# Minibinder edits against an AbiEii/AbiGii nucleotidyl transferase

The target was a nucleotidyl transferase AbiEii/AbiGii toxin family protein from Actinomycetota.

Target sequence: MNNPAGDYGDLDETRIFQALEDHQVEYVLVGGSAAILWGAERATRDVDCVARQTTENYRRLCGALKQMGNPRLRIQGVDDELAAELSSELLHEDFFARTEASTWRTDSGSIDVLSEIPGVDGRPVHYQDLRVRATLAPITELRIPVASLDDIIASKKSSNRPKDREALPELDQLRQRLQGGDGDR

Starting binder: MSPEEVEEARRISRRAARRQPNLLRGVVDWFIARIDKAPELPPGRRERFLRLYRFAQIAEEVLDEMQ

The two are predicted to dock like this:
Amino acid sequence: MNNPAGDYGDLDETRIFQALEDHQVEYVLVGGSAAILWGAERATRDVDCVARQTTENYRRLCGALKQMGNPRLRIQGVDDELAAELSSELLHEDFFARTEASTWRTDSGSIDVLSEIPGVDGRPVHYQDLRVRATLAPITELRIPVASLDDIIASKKSSNRPKDREALPELDQLRQRLQGGDGDR
Amino acid sequence: MSPEEVEEARRISRRAARRQPNLLRGVVDWFIARIDKAPELPPGRRERFLRLYRFAQIAEEVLDEMQ
């Protein structure tokens, strides 16, 4: 089985991972960016992560977001000025504790912070279960916890958005190759 | 807030409520839960907080209307 490896030709995404690691944030990379590390074609530049749901971890996440530069919560219809003002108050562990999903624009790129993703039957899957099944992918000097292909596929099947349906054939094929190969041969 | 600013805040809130209702409710709830501590904030931050609280009140009205 090959280690995940993707083309992160933009240093901005590396800065996101560096900030998360510098602040010891407990997370698992999910969604499209995780799929890219498994070998999928690049379809997004957003980093999607599921964070452990603890006050201390959310404090670490706030520090990481500050390091990423000018974190601004993405709200449909809200311009950058209002977003920055809201974000100066909402960048707080209590906000993450009450919010299942938020997208933050930063100078280092966009990051989606999730408390869960849907599993096989649409039931939520949280940090603990994702982390147990995760693979540590080497990116530069970093070791990034990446959700299993099974968890990524299950999440996309459950969400069943047009972009998820478009991505699934490639992901199913990648999984088949990794499972059905004659091992290292 | 001018009537124009109120109407713009309502427009923004309607769009957010359609696409991200849980996120918008979370934003609203955060400000409502903290308004009683606003007098403790430094003056510049307090003024900003109060403007954002007014936005949150408008967003709450929109969320309630769309239920």

All structures and binding outcomes here were computed, and none came from an experiment.

## Mutant 1

R48E was predicted to bind more weakly than the starting design, which remained the parent. In binder helix 3, Arg48 had packed against target Glu85, hydrogen-bonded to Ser88 and formed a salt bridge with Glu89. Glu48 only grazed Glu85 and Ser88, and binder Phe49 also lost contact with Glu89. A negative charge was probably repelled by this acidic target helix.

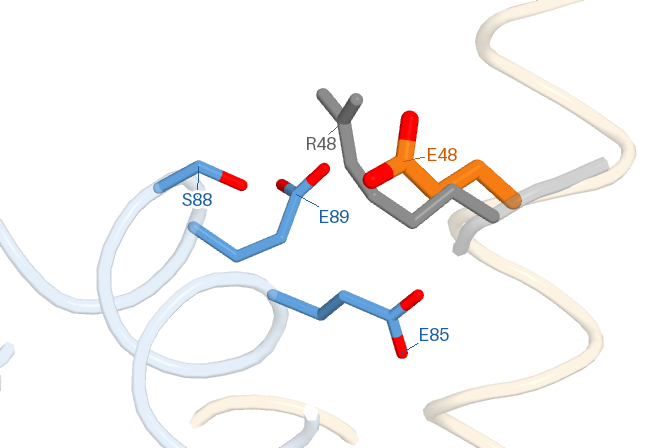
R48E near target Glu85, Ser88 and Glu89, with the old side chain gray, the new one orange and target residues blue. Here and below, any dashes link polar atoms that lie close in one sampled model; the text goes by what most predictions agree on, which may be fewer bonds.

## Mutant 2

I12N, V27D and F55W together gave a large predicted loss and were dropped. Ile12 in helix 1 had touched target Gly77 and Val78, Val27 in helix 2 had met Leu90 and Phe95, and Phe55 in helix 3 had met Leu82 and Leu86. The mutant could not be placed reliably on the target. Burying Asp27 against hydrophobic side chains was a plausible cost, but the edits were not separated.

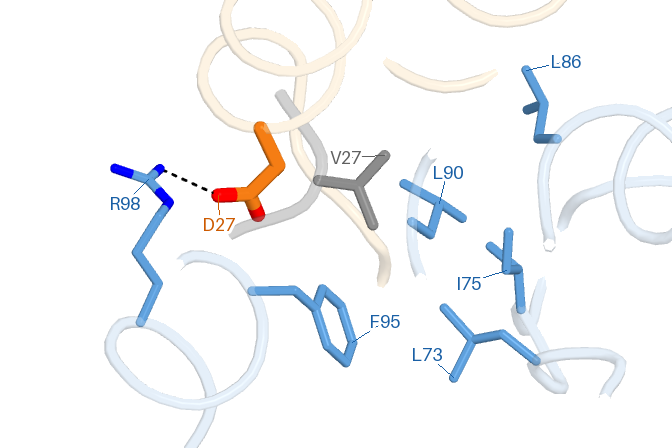
V27D with target Leu73, Ile75, Leu86, Leu90, Phe95 and Arg98.

## Mutant 3

R34H was favored by the calculation and became the parent. In helix 2, Arg34 had formed a salt bridge with target Asp94, whereas His34 packed against that residue. Binder Arg48 also lost its hydrogen bond to target Ser88. A compact ring may have fitted here better than a long, flexible chain, though the contacts alone did not explain the gain.

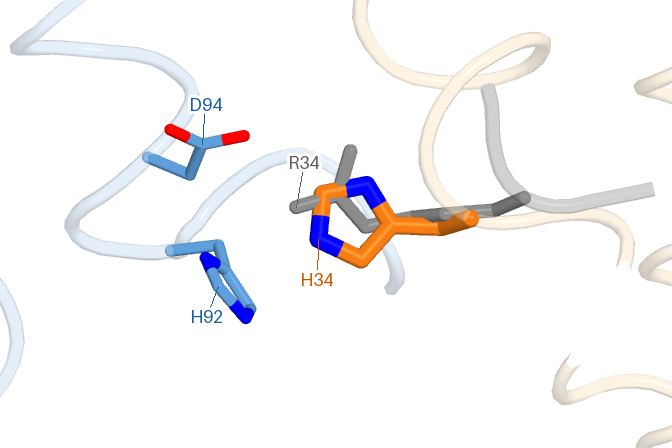
R34H beside target His92 and Asp94.

## Mutant 4

H34N made a poorer predicted binder, so His34 stayed. Asn34 kept no lasting hold on the target, and the return of the bond between binder Arg48 and target Ser88 did not compensate. The smaller amide apparently could not reproduce the ring's packing against target Asp94.

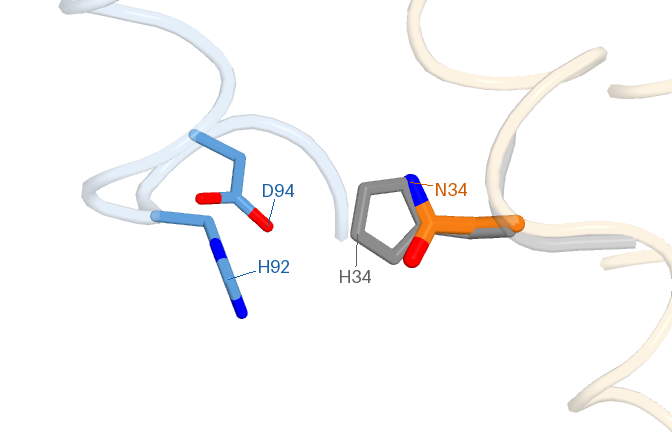
H34N beside target His92 and Asp94.

## Mutant 5

G26S, W30F and F55M produced a predicted gain, and all were carried into the new parent. In helix 2, Gly26 had only brushed target Phe95 and Thr99. Ser26 packed against Thr99 and hydrogen-bonded to it and to the backbone of target Arg98. Phe30 kept the contacts of Trp30 with target Glu89, Leu90, His92, Asp94 and Phe95.

Met55 retained target Leu82 but gave up Leu86, and binder Ile12 no longer packed against target Val78. The serine's new hydrogen bonds offered an attractive explanation, but no edit could be credited alone.

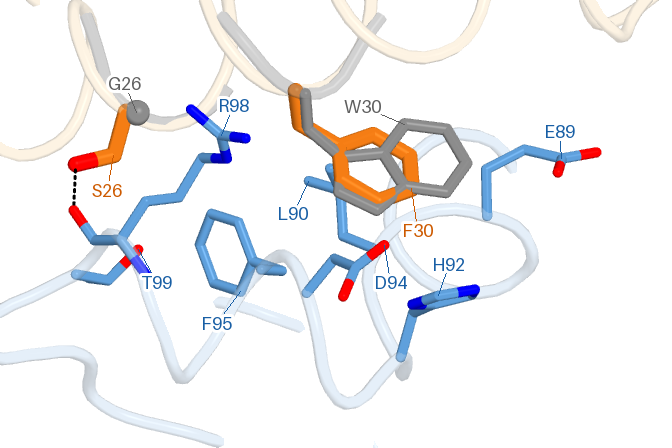
W30F and G26S with target Glu89, Leu90, His92, Asp94, Phe95, Arg98 and Thr99.

## Mutant 6

R48V was predicted to be harmless but no improvement, and the parent was kept. Val48 still packed against target Glu85 while giving up the salt bridge to Glu89. That bridge seemed dispensable, suggesting that the earlier R48E loss came mainly from adding negative charge.

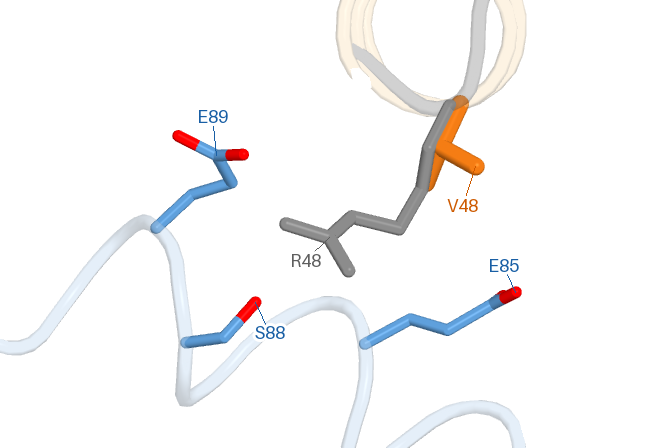
R48V near target Glu85, Ser88 and Glu89.

## Mutant 7

R19Q, A33M and R51Q left predicted binding about the same and were not adopted. Gln19 in helix 1 packed against target Gln76 as Arg19 had. In helix 2, Ala33 had scarcely reached target Arg98, while the longer Met33 lay against both Asp94 and Arg98. Gln51 in helix 3 lost the arginine's salt bridge to target Glu85.

Elsewhere, binder Asp29 gained a salt bridge to target Arg98, and binder Arg48 lost its bridge to Glu89. These changes may have canceled out, or each may have mattered little.

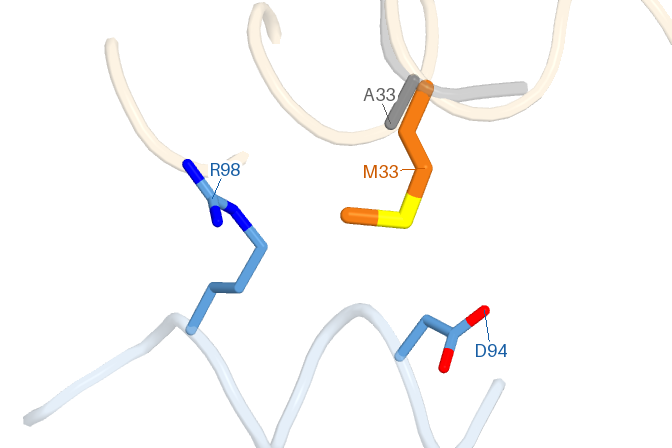
A33M beside target Asp94 and Arg98.

## Mutant 8

I12Q, L23R and F30K were strongly disfavored by the calculation and were discarded. Ile12 had only skimmed the target by this stage, but Leu23 in helix 2 had packed against target Leu73, and Phe30 had covered the patch around Leu90 and Phe95. No dependable binding pose emerged. Placing charges at these hydrophobic contacts probably hurt, although each edit's share was unknown.

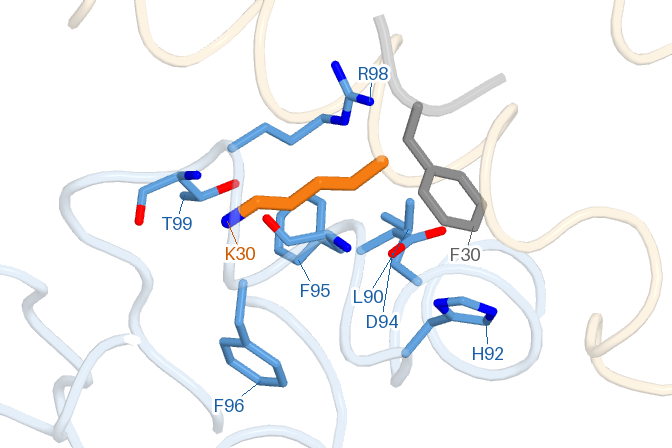
F30K laid onto the parent's pose, with target Leu90, His92, Asp94, Phe95, Phe96, Arg98 and Thr99.

## Mutant 9

L52D was predicted to bind far more weakly and was rejected. Leu52 in helix 3 had packed against target Glu85 and Leu86, and Asp52 kept only Leu86. Binder Gln20 lost its hydrogen bond to the target Arg74 backbone, Leu23 left target Leu73, and Arg48 left Glu85, while Ile12 picked up Leu82. A carboxylate between a leucine and a glutamate likely suffered both burial and repulsion, unsettling the wider interface.

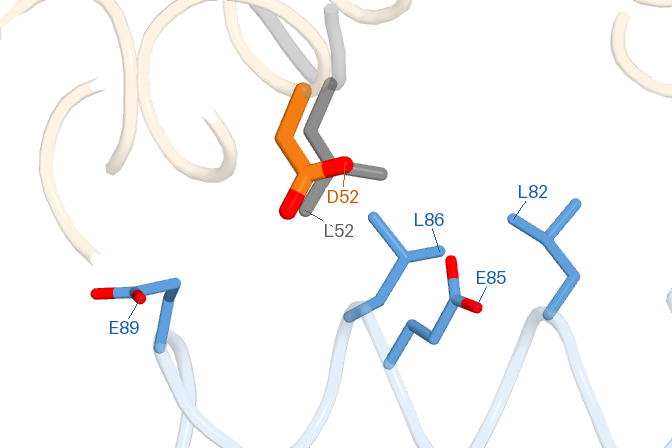
L52D among target Leu82, Glu85, Leu86 and Glu89.

## Mutant 10

F30R alone caused a large predicted loss, so Phe30 stayed. The ring had spanned target Glu89, Leu90, His92, Asp94 and Phe95, but with arginine the binder's placement became uncertain. Despite the acidic neighbors, this site appeared to need a ring over its hydrophobic floor more than a complementary charge.

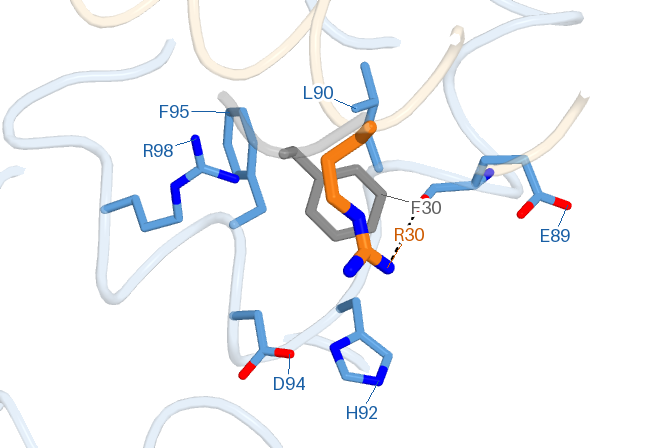
F30R with target Glu89, Leu90, His92, Asp94, Phe95 and Arg98.

## Mutant 11

S26V, R45G and R51I were predicted to be harmful together, and the parent stood. Val26 packed against target Phe95, Arg98 and Thr99 but lacked the serine's hydrogen bonds. In helix 3, Gly45 and Ile51 made no persistent target contact, removing salt bridges to Glu89 and Glu85, respectively.

Binder Leu23 shifted from target Leu73 to Phe95, Val27 lost Phe95, Gln20 lost its bond to Arg74, and Ile12 gained Leu82. The added packing apparently could not replace the lost polar contacts, though the loss could not be traced to one edit.

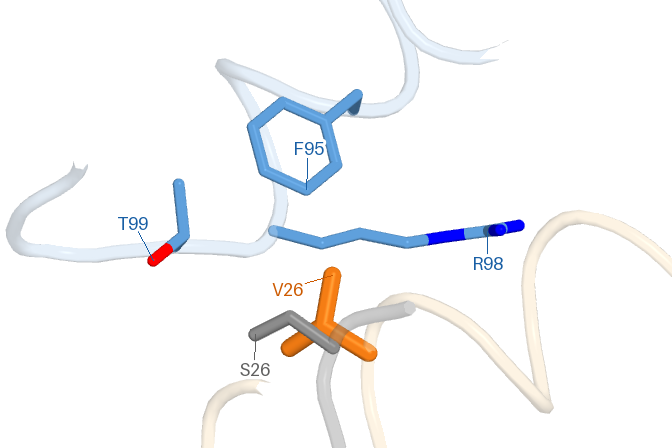
S26V beside target Phe95, Arg98 and Thr99.

## Mutant 12

F30I, R45H and L52I yielded a poorer predicted binder and were set aside. Ile30 kept target Leu90, Asp94 and Phe95 and reached Arg98, but lost Glu89 and His92. His45 replaced the salt bridge to target Glu89 with a hydrogen bond. Ile52 kept target Glu85 but lost Leu86.

Binder Gln20, Ser26 and Val27 lost their bond to Arg74, packing with Thr99 and packing with Phe95, respectively, while Leu23 gained target Phe95 and Asp29 gained Arg98. Shape may have mattered as well as hydrophobicity, but no edit was isolated.

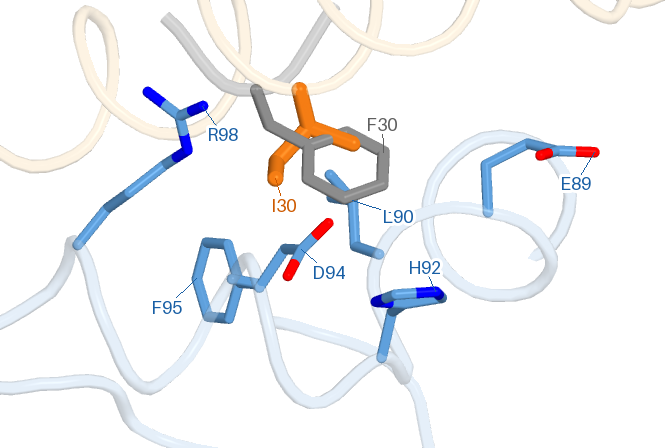
F30I with target Glu89, Leu90, His92, Asp94, Phe95 and Arg98.

## Mutant 13

F30Y was predicted to bind about as tightly as the parent and did not replace it. Tyr30 preserved the phenylalanine's packing and added a hydrogen bond to the backbone of target Glu89. The shared ring probably did the work, with the new bond perhaps only repaying the cost of taking a hydroxyl out of water.

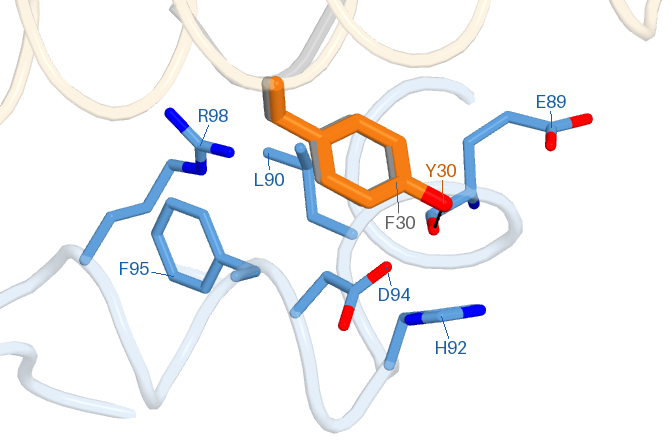
F30Y with target Glu89, Leu90, His92, Asp94, Phe95 and Arg98.

## Mutant 14

L23Y, F30W and F49L led to a large predicted loss and were not kept. Tyr23 retained target Leu73, added Ile75 and Ser102, and hydrogen-bonded to the Arg74 backbone, while binder Gln20 lost its own bond there. Trp30 touched the same target residues as Phe30, and Leu49 in helix 3 still met target Glu89. These contacts did not account for so large a drop. Trp30 had been accommodated in earlier parents, so it seemed unlikely to be the sole cause.

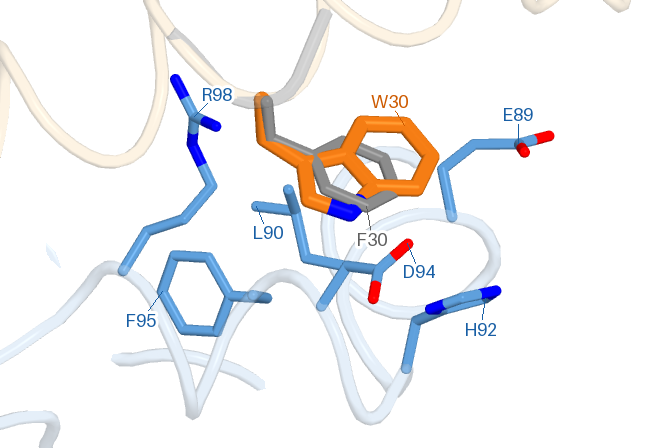
F30W with target Glu89, Leu90, His92, Asp94, Phe95 and Arg98.

## Mutant 15

F30P, F31L and R48L were predicted to be very harmful and were dropped. The calculation found no convincing pose. Phe31 had packed against target Leu86, Glu89 and Leu90, so this mutant removed neighboring rings from helix 2, and proline may also have distorted that helix. Losing the Arg48 salt bridge seemed a less likely cause, since valine had been tolerated there.

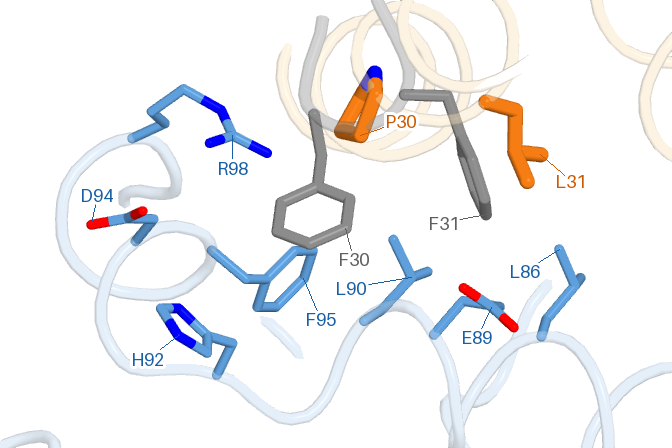
F30P and F31L with target Leu86, Glu89, Leu90, His92, Asp94, Phe95 and Arg98.

## Mutant 16

F30K, H34I and R48I made a far poorer predicted binder, leaving the parent in place. The complex could not be modelled with confidence. In the parent, His34 had packed against target His92 and Asp94 and hydrogen-bonded to Asp94, a bond that an isoleucine side chain cannot make. Lys30 was also suspect, given the result with Arg30, but was never tried alone.

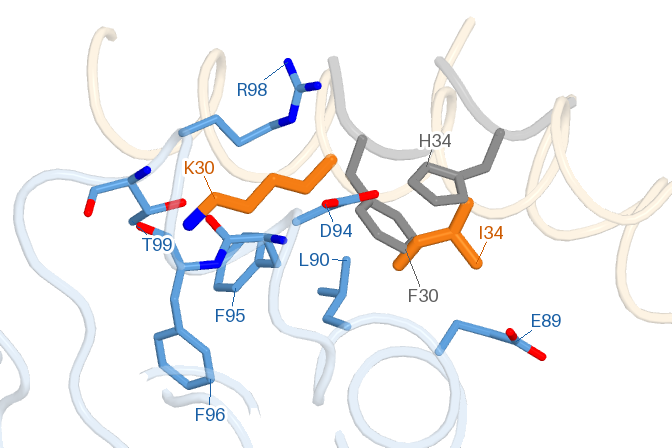
F30K and H34I laid onto the parent's pose, with target Glu89, Leu90, Asp94, Phe95, Phe96, Arg98 and Thr99.

## Mutant 17

D29H brought no clear predicted change and was not adopted. Asp29 in helix 2 had only lightly touched target Arg98. His29 packed against it and formed a hydrogen bond, and binder Ser26 gained contact with target Phe95. Extra contacts with a flexible arginine, probably at the interface's edge, seemed to be worth little.

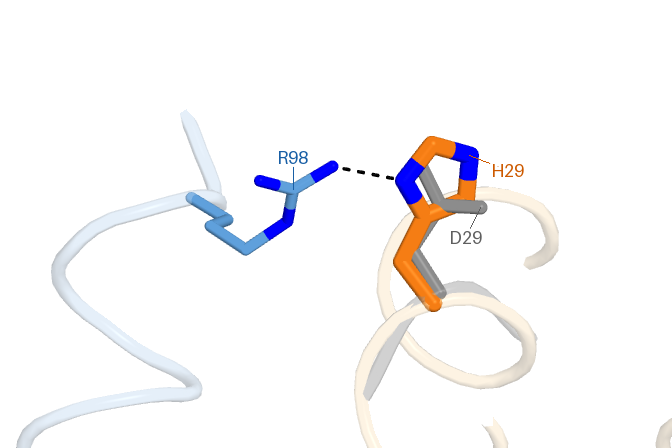
D29H beside target Arg98.

## Mutant 18

R48S was neutral in the calculation, and the parent was retained. Ser48 gave up both the packing against target Glu85 and the salt bridge to Glu89, while binder Asp29 gained contact with target Arg98. As with valine, an uncharged residue sufficed, supporting the inference that repulsion had penalized Glu48.

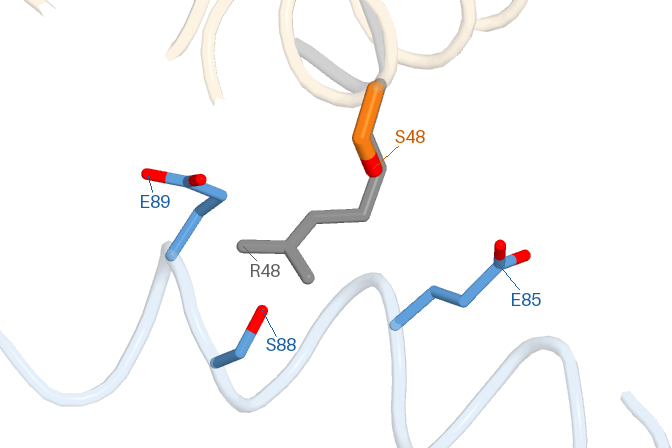
R48S near target Glu85, Ser88 and Glu89.

## The final design and what the predictions favored

The best design was mutant 5, carrying G26S, W30F, R34H and F55M. It was predicted to bind far more tightly than the starting design, with a confidently modelled interface.

Final binder: MSPEEVEEARRISRRAARRQPNLLRSVVDFFIAHIDKAPELPPGRRERFLRLYRMAQIAEEVLDEMQ

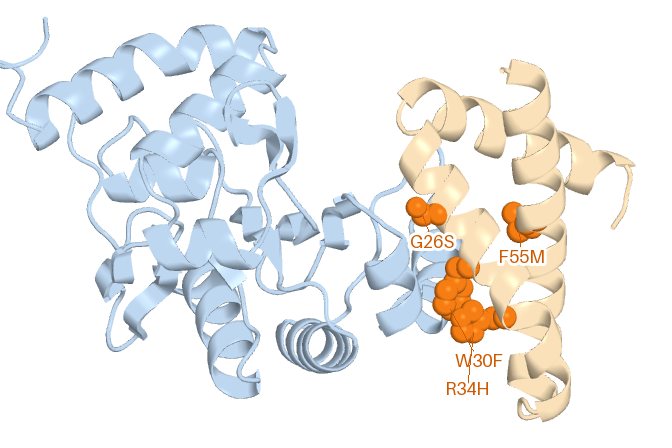
The final complex, with the target pale blue, the binder pale orange and side chains that differ from the start shown as orange spheres.

The predictions favored a hydrophobic center on binder helices 2 and 3. Position 30 suited an aromatic ring over target Leu90 and Phe95, with Phe and Tyr about equal. Leu52 against target Leu86 was much preferred to aspartate. Leu23, Val27, Phe31, Phe49 and Met55 extended the packing, though they were changed only in combination with other edits.

Around that center, the calculation preferred His34 to Arg or Asn beside target Asp94. The best design also had a small hydrogen-bonding Ser26 at target Arg98 and Thr99, and Gln20 bonded to the backbone of target Arg74 and Gln76. Binder Arg45 and Arg51 paired with target Glu89 and Glu85, but their individual value was unresolved. Position 48 accepted Arg, Val or Ser, and extra contacts from position 29 brought no predicted gain.

The predictions argued against acidic residues at binder positions 48 and 52, facing the target's glutamates, and against replacing the ring at position 30 with a charged side chain or, less certainly, proline.